The target is a putative restriction endonuclease domain-containing protein from Cyanophyceae.

Target sequence: MTLPTITPTLTLADFLRRPEIDESPAWEFHDRLAHQKPMPGVQHSRLQIRLAVAINAIASGWEALPELRCTFGDRSIVPDLSVLKTAELPIDSQGMVIAEGIEFAPAWAIEILSPAQGETRVIRNLTHCLAHGSQLGWLVLPRDRVVVVFLPDRAPVELAGGDRLPVLPDLDLNLTGDRLFGWLAGAASTERV

Starting binder sequence: DIEELAREVYRLMYQIFDAYAAEVERRFPGDPELQRRLVRGFMKRLSRVFNAIVRELRREARR

Predicted complex (target, then binder):
């Protein structure tokens, strides 16, 4: 059975009860409609994993979680990366992180645009996050080699090249557009030639 | 306080960006390049307005 993709009467509760929404690629819900994310390609996958590794290598109290379901503000989204305080992760009665997704906006949401993915839908995920308390949003655009940065206390900005990319406070990660998109180089990448 | 109001102004801005993007997506579902241009252009232009509003709020606070 397939999820209805254009059923205007679908509720969030009905969407969340369907076990297939967390299959790969995941499904998202907004505007009473379910939409499936595109399959990630090599470019998307490499950026996603290397960025998560770079964030998680820093002992900061922040951690990046890939493909986490975040349900809040009458929507359910699955950002490529969600960065959260470790201390804010929901815990069960056994002291273990829960098996489910979270029900609040992540502090930092990162979306990496795939070639088959519409940019508008991804922008809406990020604007929804910022409207609901996120501190930072990144729209990573590999085709343009640009990162659009969304912030709660200023308008979004496009950064590229040697521009330093804003990260969360106390996260000692020095990343530029050139370094980020340099991860797309084929074999062993080197920043020096 | 004024800084809390400024943050709420930007939250409103993001709600407006979302609503506009939803309308653009609904009206032009088969034209992702047009959607991109319209949404990016809207965000850029309206950002200038919201930045100006916040600057004025801060000026009023120092009187």
């Amino acid at each position: 059975m397939t999820l209805p993709t254009i059923t205007p009467t679908l509720t969030l509760a009905d969407f969340l009860r369907r076990p297939e929404i967390d299959e790969s690629p995941a499904w998202e819900f907004h505007d009473r409609l379910a939409h499936q994310k595109p399959m990630p390609g090599v470019q998307h996958s490499r950026l996603q994993i290397r960025l998560a590794v770079a964030i998680n290598a820093i002992a900061s109290g922040w951690e990046a979680l890939p493909e986490l379901r975040c349900t809040f503000g009458d929507r359910s989204i699955v950002p490529d990366l969600s960065v959260l305080k470790t201390a804010e992760l929901p815990i069960d009665s056994q002291g273990m992180v829960i098996a489910e997704g979270i029900e609040f906006a992540p502090a930092w949401a990162i979306e990496i645009l795939s070639p088959a993915q519409g940019e508008t839908r991804v922008i809406r995920n990020l604007t929804h996050c910022l409207a609901h308390g996120s501190q930072l949003g990144w729209l990573v655009l590999p085709r343009d080699r640009v990162v659009v940065v969304f912030l709660p206390d200023r308008a979004p900005v496009e950064l590229a090249g040697g521009d330093r990319l804003p990260v969360l406070p106390d996260l000692d990660l020095n990343l530029t557009g050139d370094r980020l998109f340099g991860w797309l180089a084929g074999a062993a990448s080197t920043e020096r030639v | 306080d004024i800084e809390e109001l400024a943050r709420e102004v930007y939250r409103l801005m993001y709600q407006i960006f979302d609503a506009y993007a939803a309308e653009v997506e609904r009206r032009f579902p088969g034209d992702p390049e047009l959607q991109r241009r319209l949404v990016r252009g809207f965000m850029k232009r309206l950002s200038r307005v919201f930045n100006a509003i916040v600057r004025e709020l801060r000026r009023e606070a120092r009187r």

All structures and outcomes described here come from computational prediction of the binding interface, and none is measured.

## Mutant 1: A21G/V39E/N51D

With A21G/V39E/N51D in the binder, predicted affinity is essentially unchanged, and the starting sequence remains the working design. On the binder's first helix, G21 gives up most of alanine's contact with target R124. On the second, E39 lies against target I123 as valine does, and D51, like asparagine, only grazes target A155.

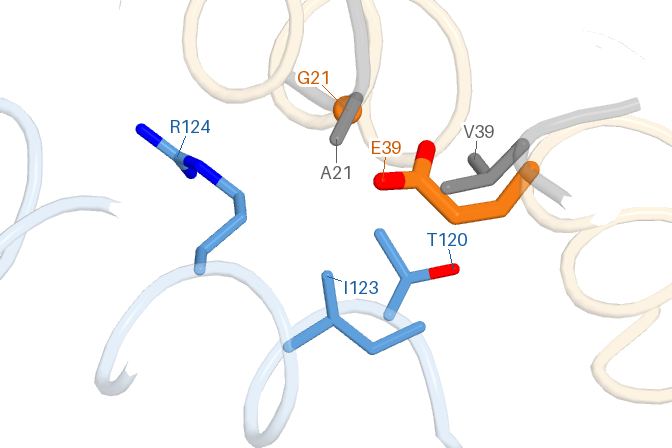
V39E and A21G beside target T120, I123 and R124, with old side chains gray, new ones orange and target residues blue. Throughout, dashed lines are the polar contacts of just the one model drawn; a bond that most other predictions lack is treated as absent in the text.

## Mutant 2: R40Q/N51K

R40Q/N51K brings a large predicted loss. Binder R40 forms salt bridges with an acidic cluster of target E119, D144 and E158, whereas neutral glutamine offers only a hydrogen bond to E119. K51 rests on target A155, bringing positive charge near target R154. Either change could contribute, and neither is kept.

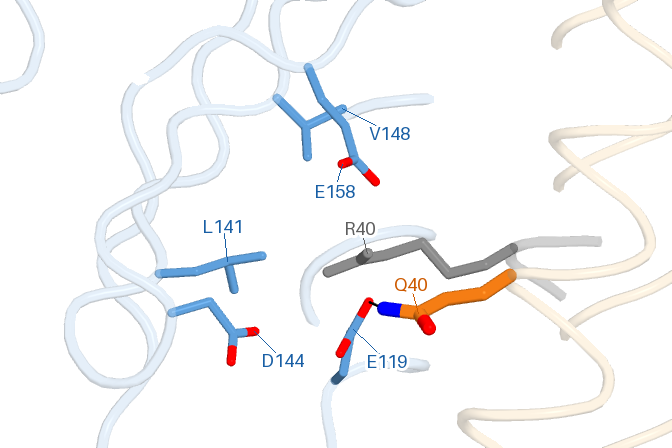
R40Q with target E119, D144 and E158.

## Mutant 3: M13E/Q15R/R40Y

The M13E/Q15R/R40Y mutant scores below the working design and is dropped. Charged E13 loosens methionine's contact with target A155, while R15 stays at the fringe near target A131. Y40 trades the salt bridges for contact with target V148, and binder V39 and M43 both leave target I123, so poorer nonpolar packing may be responsible.

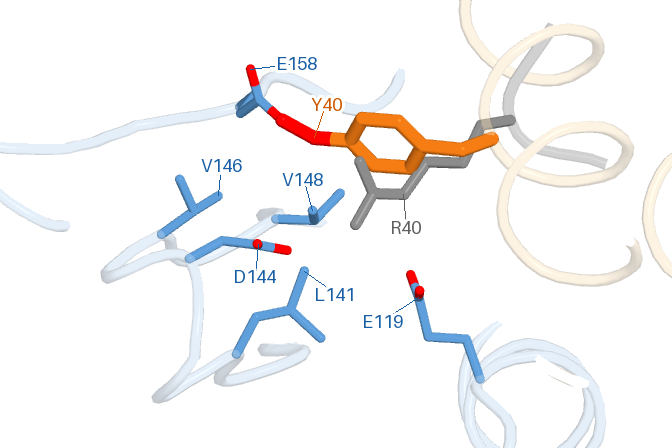
R40Y with target E119, D144, V148 and E158.

## Mutant 4: Y10Q/D18W/R36K

Y10Q/D18W/R36K is predicted to bind far more weakly and is discarded. No reliable complex emerges, so only the old contacts offer clues. Binder Y10 lies on target D153 and R154, D18 pairs with target R75 and R124, and R36 with target E119 and D144. Lysine preserves the charge at 36, but tryptophan puts neutral bulk where an acid meets arginines.

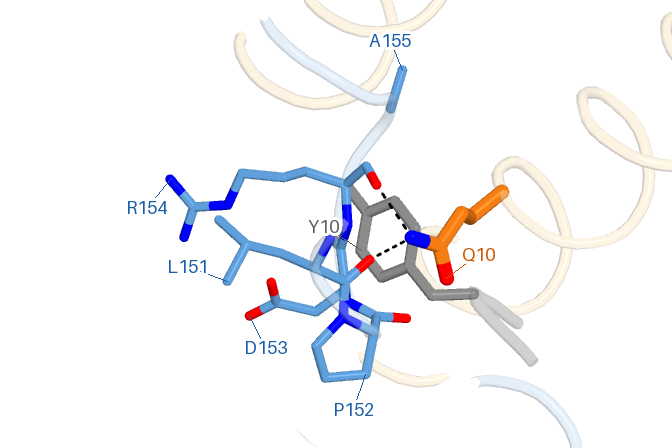
Y10Q by the target loop from L151 to A155.

## Mutant 5: Y10R/E33K

Predicted affinity falls with Y10R/E33K, so the working design stands. R10 shifts from target R154 toward P152, hydrogen-bonding to its backbone, and K33 loses glutamate's faint contact with target R143. Binder Y14 also loses its contact with target P156 and its hydrogen bond to the R154 backbone. The new bond apparently does not repay the disturbance.

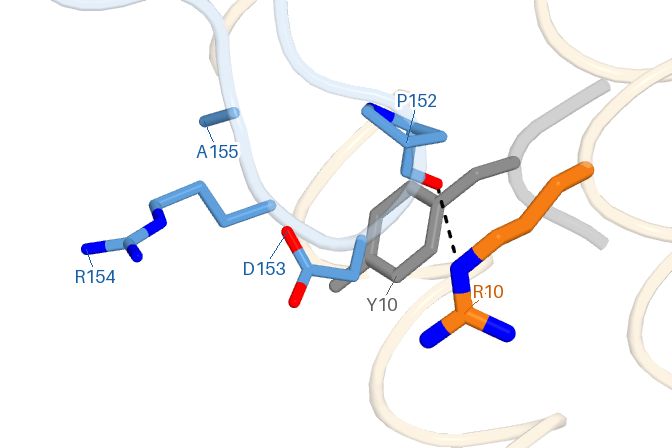
Y10R with target P152, D153 and R154.

## Mutant 6: R40Y/N51D

R40Y/N51D yields a predicted gain and becomes the working design. Y40 now hydrogen-bonds to target E119 and lies against both E119 and I123, while D51 accepts a hydrogen bond from the backbone of target A155. The salt bridges at 40 thus seem dispensable when a ring settles here. Both replacements appear in earlier mutants without a gain, which suggests that their value depends on the rest of the sequence.

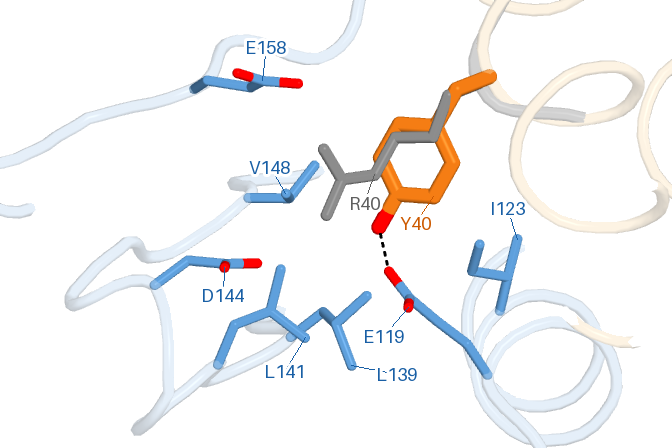
R40Y with target E119, I123, D144 and E158.

## Mutant 7: Y14L/D18W/Q35G

Y14L/D18W/Q35G scores far below the working design and is set aside, with no trustworthy binding arrangement. Binder Y14 normally nestles among target T127, L130, A131, F150, L151 and P156, hydrogen-bonding to the L151 backbone. Leucine has neither that reach nor a hydroxyl. The salt bridges of D18 and the hydrogen bond from Q35 to target T120 are sacrificed too, so the causes cannot be separated.

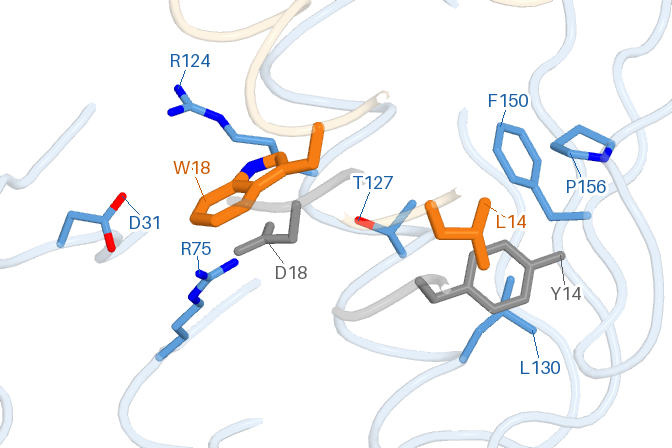
Y14L and D18W with target R75, R124, T127, L130 and F150.

## Mutant 8: R11V/E25L/Y40F

R11V/E25L/Y40F makes little difference to predicted affinity and is not adopted. V11 keeps arginine's contact with target A131. L25 still touches target T120 but cannot form glutamate's salt bridges with R121 and R124. F40 packs against target E119 and I123 without the hydrogen bond, suggesting that the ring matters more than the hydroxyl.

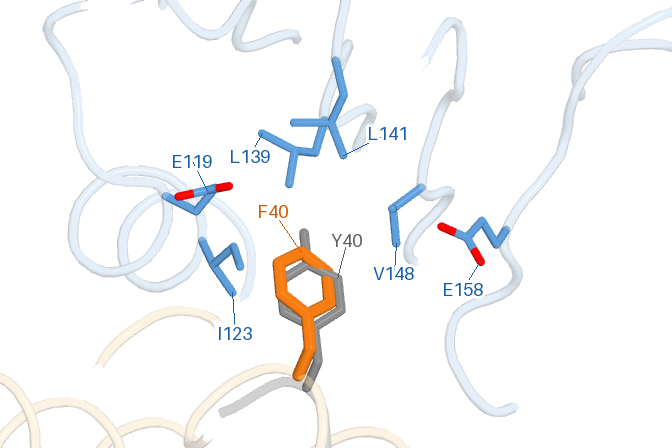
Y40F with target E119 and I123.

## Mutant 9: R11D/Y14K

R11D/Y14K is expected to hurt greatly and goes no further. The model cannot place this binder with confidence. D11 reverses a charge beside target A131, and K14 offers a flexible, charged chain to the largely nonpolar pocket that holds tyrosine. Since position 11 tolerates valine, lysine is the likelier culprit, though it is not tested alone.

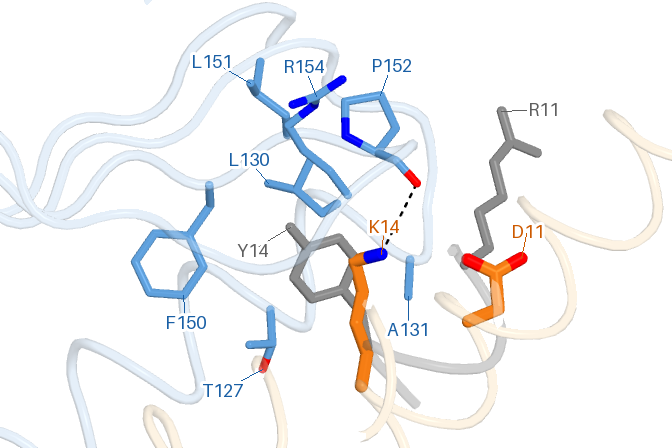
Y14K and R11D with target T127, L130, A131, F150 and L151.

## Mutant 10: Y10I/Y14T/A21N

Predicted affinity falls steeply with Y10I/Y14T/A21N, leaving the working design in place. Small T14 reaches only target T127, abandoning the rest of the pocket and the backbone hydrogen bond. I10 retains target R154 but loses P152 and D153, while N21 touches target T120 as well as R124. Removing both rings probably leaves this end of the interface underfilled.

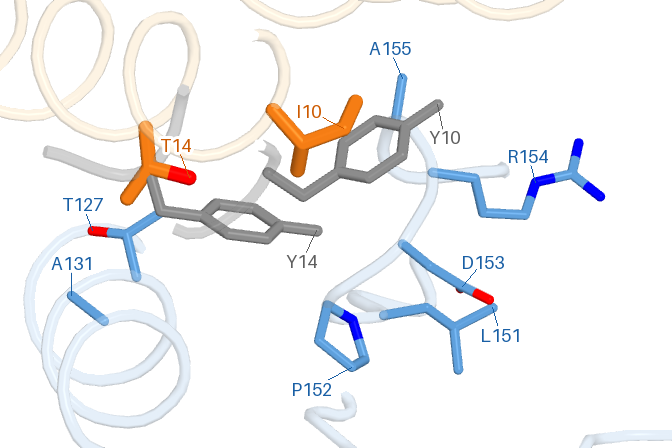
Y14T and Y10I with target T127, A131, L151, D153 and R154.

## Mutant 11: D51M/R58N

The D51M/R58N mutant shows a large predicted loss and is not kept. M51 touches target A155 but cannot reproduce aspartate's hydrogen bond to its backbone, and N58 loses arginine's slight contact with target D153. Both remove a charge that may complement this loop, though such modest contact changes hardly explain the size of the loss.

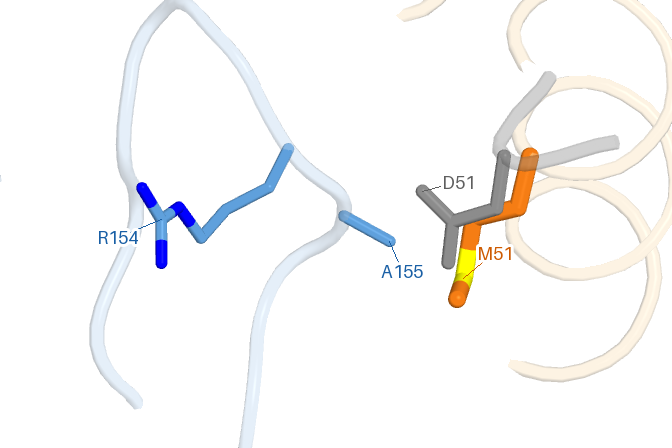
D51M with target R154 and A155.

## Mutant 12: A21K/A22P/R36H

A21K/A22P/R36H is predicted to bind much more weakly and is dropped without yielding a dependable complex. Both alanines sit near target R124, where lysine would add a like charge and proline could distort the binder's first helix. Histidine, shorter and mostly neutral, is unlikely to preserve the salt bridges of R36 with target E119 and D144.

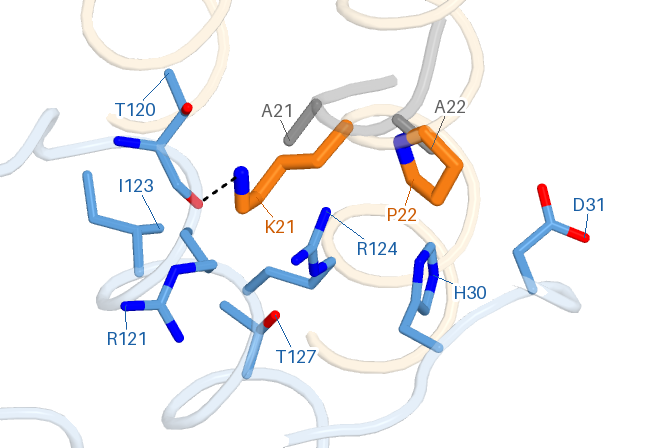
A21K and A22P with target D31, T120, R121 and R124.

## Mutant 13: Q15R/A22G/R48K

Predicted affinity rises with Q15R/A22G/R48K, and this mutant becomes the working design. The new residues do little directly: R15 skims target A131, G22 skims target R124, and position 48 still makes no lasting contact. Binder D18, however, gains a hydrogen bond to target T127 and another through its backbone to R124. Removing the methyl at 22 may let R124 settle closer, but no replacement can be credited alone.

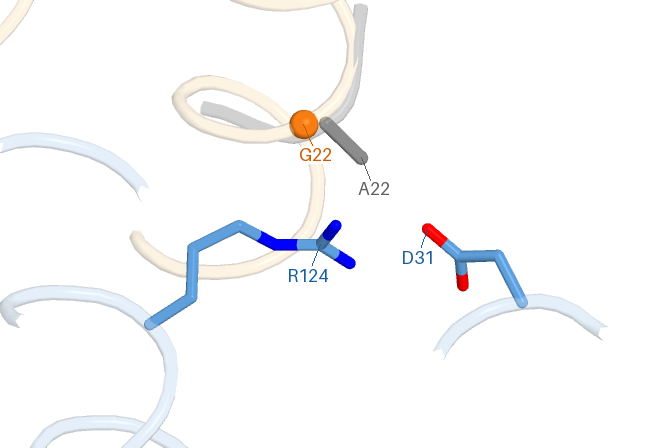
A22G with target D31 and R124.

## Mutant 14: D18A/E25K/V39T

D18A/E25K/V39T scores far below the working design and is discarded. A18 merely touches target T127, losing the hydrogen bonds and the salt bridges with target R75 and R124. K25 gives up the pairing with target R121 and brings positive charge to a basic patch. T39 adds a hydrogen bond to target T120, but binder Y40 moves from target E119 and I123 to E158. Charge mismatch is a plausible cause.

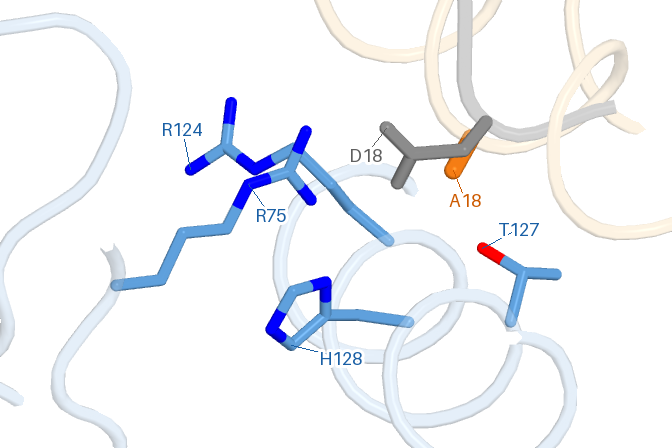
D18A with target R75, R124, T127 and H128.

## Mutant 15: R11E/Y14L/D51F

A large predicted loss follows R11E/Y14L/D51F, and none of the three is retained. L14 still meets target T127, L130 and A131, but misses F150, L151 and P156 and cannot bond to the backbone. Nonpolar character alone seems insufficient for this pocket. E11 remains peripheral near target A131, while F51 lies on target D153 and R154, making more contact than aspartate without rescuing the mutant.

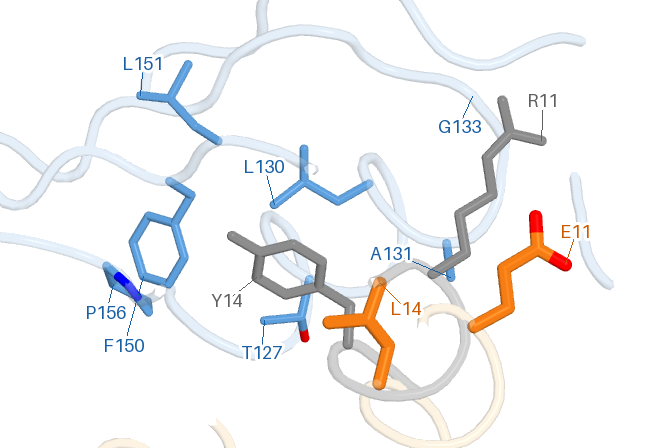
Y14L and R11E with target T127, L130, A131, F150, L151 and P156.

## Mutant 16: G22D/S47L

With G22D/S47L, predicted affinity falls sharply and no convincing complex forms, so the working design stays. Binder S47 sits against target A155, where leucine may be too bulky. D22 could in principle pair with target R124, but might instead crowd it or be repelled by nearby target D31.

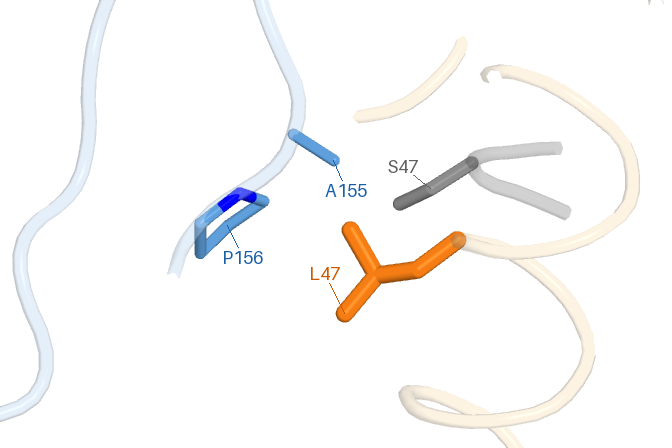
S47L with target A155 and P156.

## Mutant 17: I2L/A6V/F17L

I2L/A6V/F17L is predicted to bind more tightly and becomes the working design. Position 2 stays clear of the target, while V6 reaches target D153, which alanine does not. L17 rests on target T127, whereas phenylalanine lies on P156. Binder M13 takes over P156, and M43 regains target F150. The gain may reflect this shared repacking.

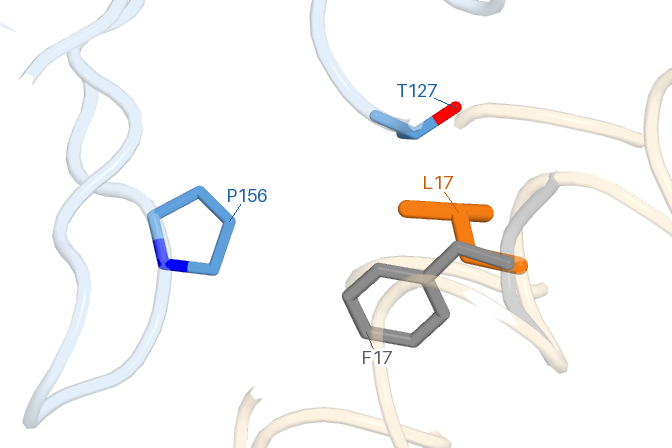
F17L with target T127 and P156.

## What the predictions favor

The best design overall carries I2L/A6V/Q15R/F17L/A22G/R40Y/R48K/N51D. It scores far above the start, with a confidently predicted interface.

Final binder sequence: DLEELVREVYRLMYRILDAYAGEVERRFPGDPELQRRLVYGFMKRLSKVFDAIVRELRREARR

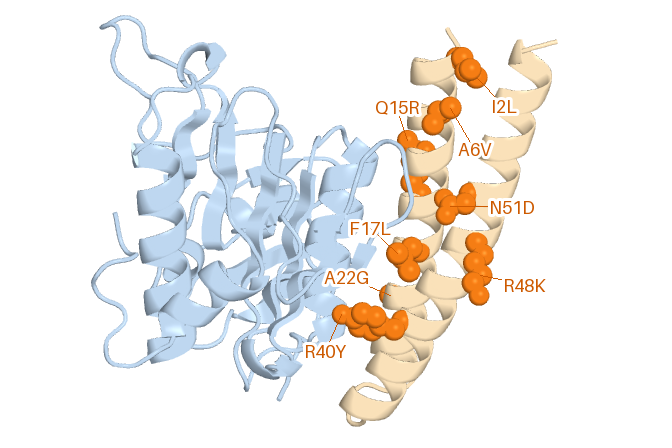
The final complex, with the target pale blue, the binder pale orange and side chains that differ from the start as orange spheres.

The predictions favor tyrosine at binder position 14, filling the pocket between the target's T127–A131 helix segment and F150, L151 and P156, and bonding to the L151 backbone. They also favor aspartate at 18, facing target R75, R124 and T127. Every mutant that replaces either has a large predicted loss, although each carries other replacements too.

Around these, the favored binder has tyrosine at 10 against target D153 and R154, and nonpolar side chains at 6, 13, 17 and 43. Arginine at 36 pairs with target E119 and D144, and an aromatic ring at 40 covers target E119 and I123. Aspartate is preferred at 51, although its backbone hydrogen bond does not persist. Positions 11, 25 and 39 tolerate some change.

The modelled results argue against shrinking or charging position 14, removing the acid at 18, and placing lysine at 21 or 25 near the target's arginines. They also favor keeping positions 22 and 47 small and avoiding proline within the first helix.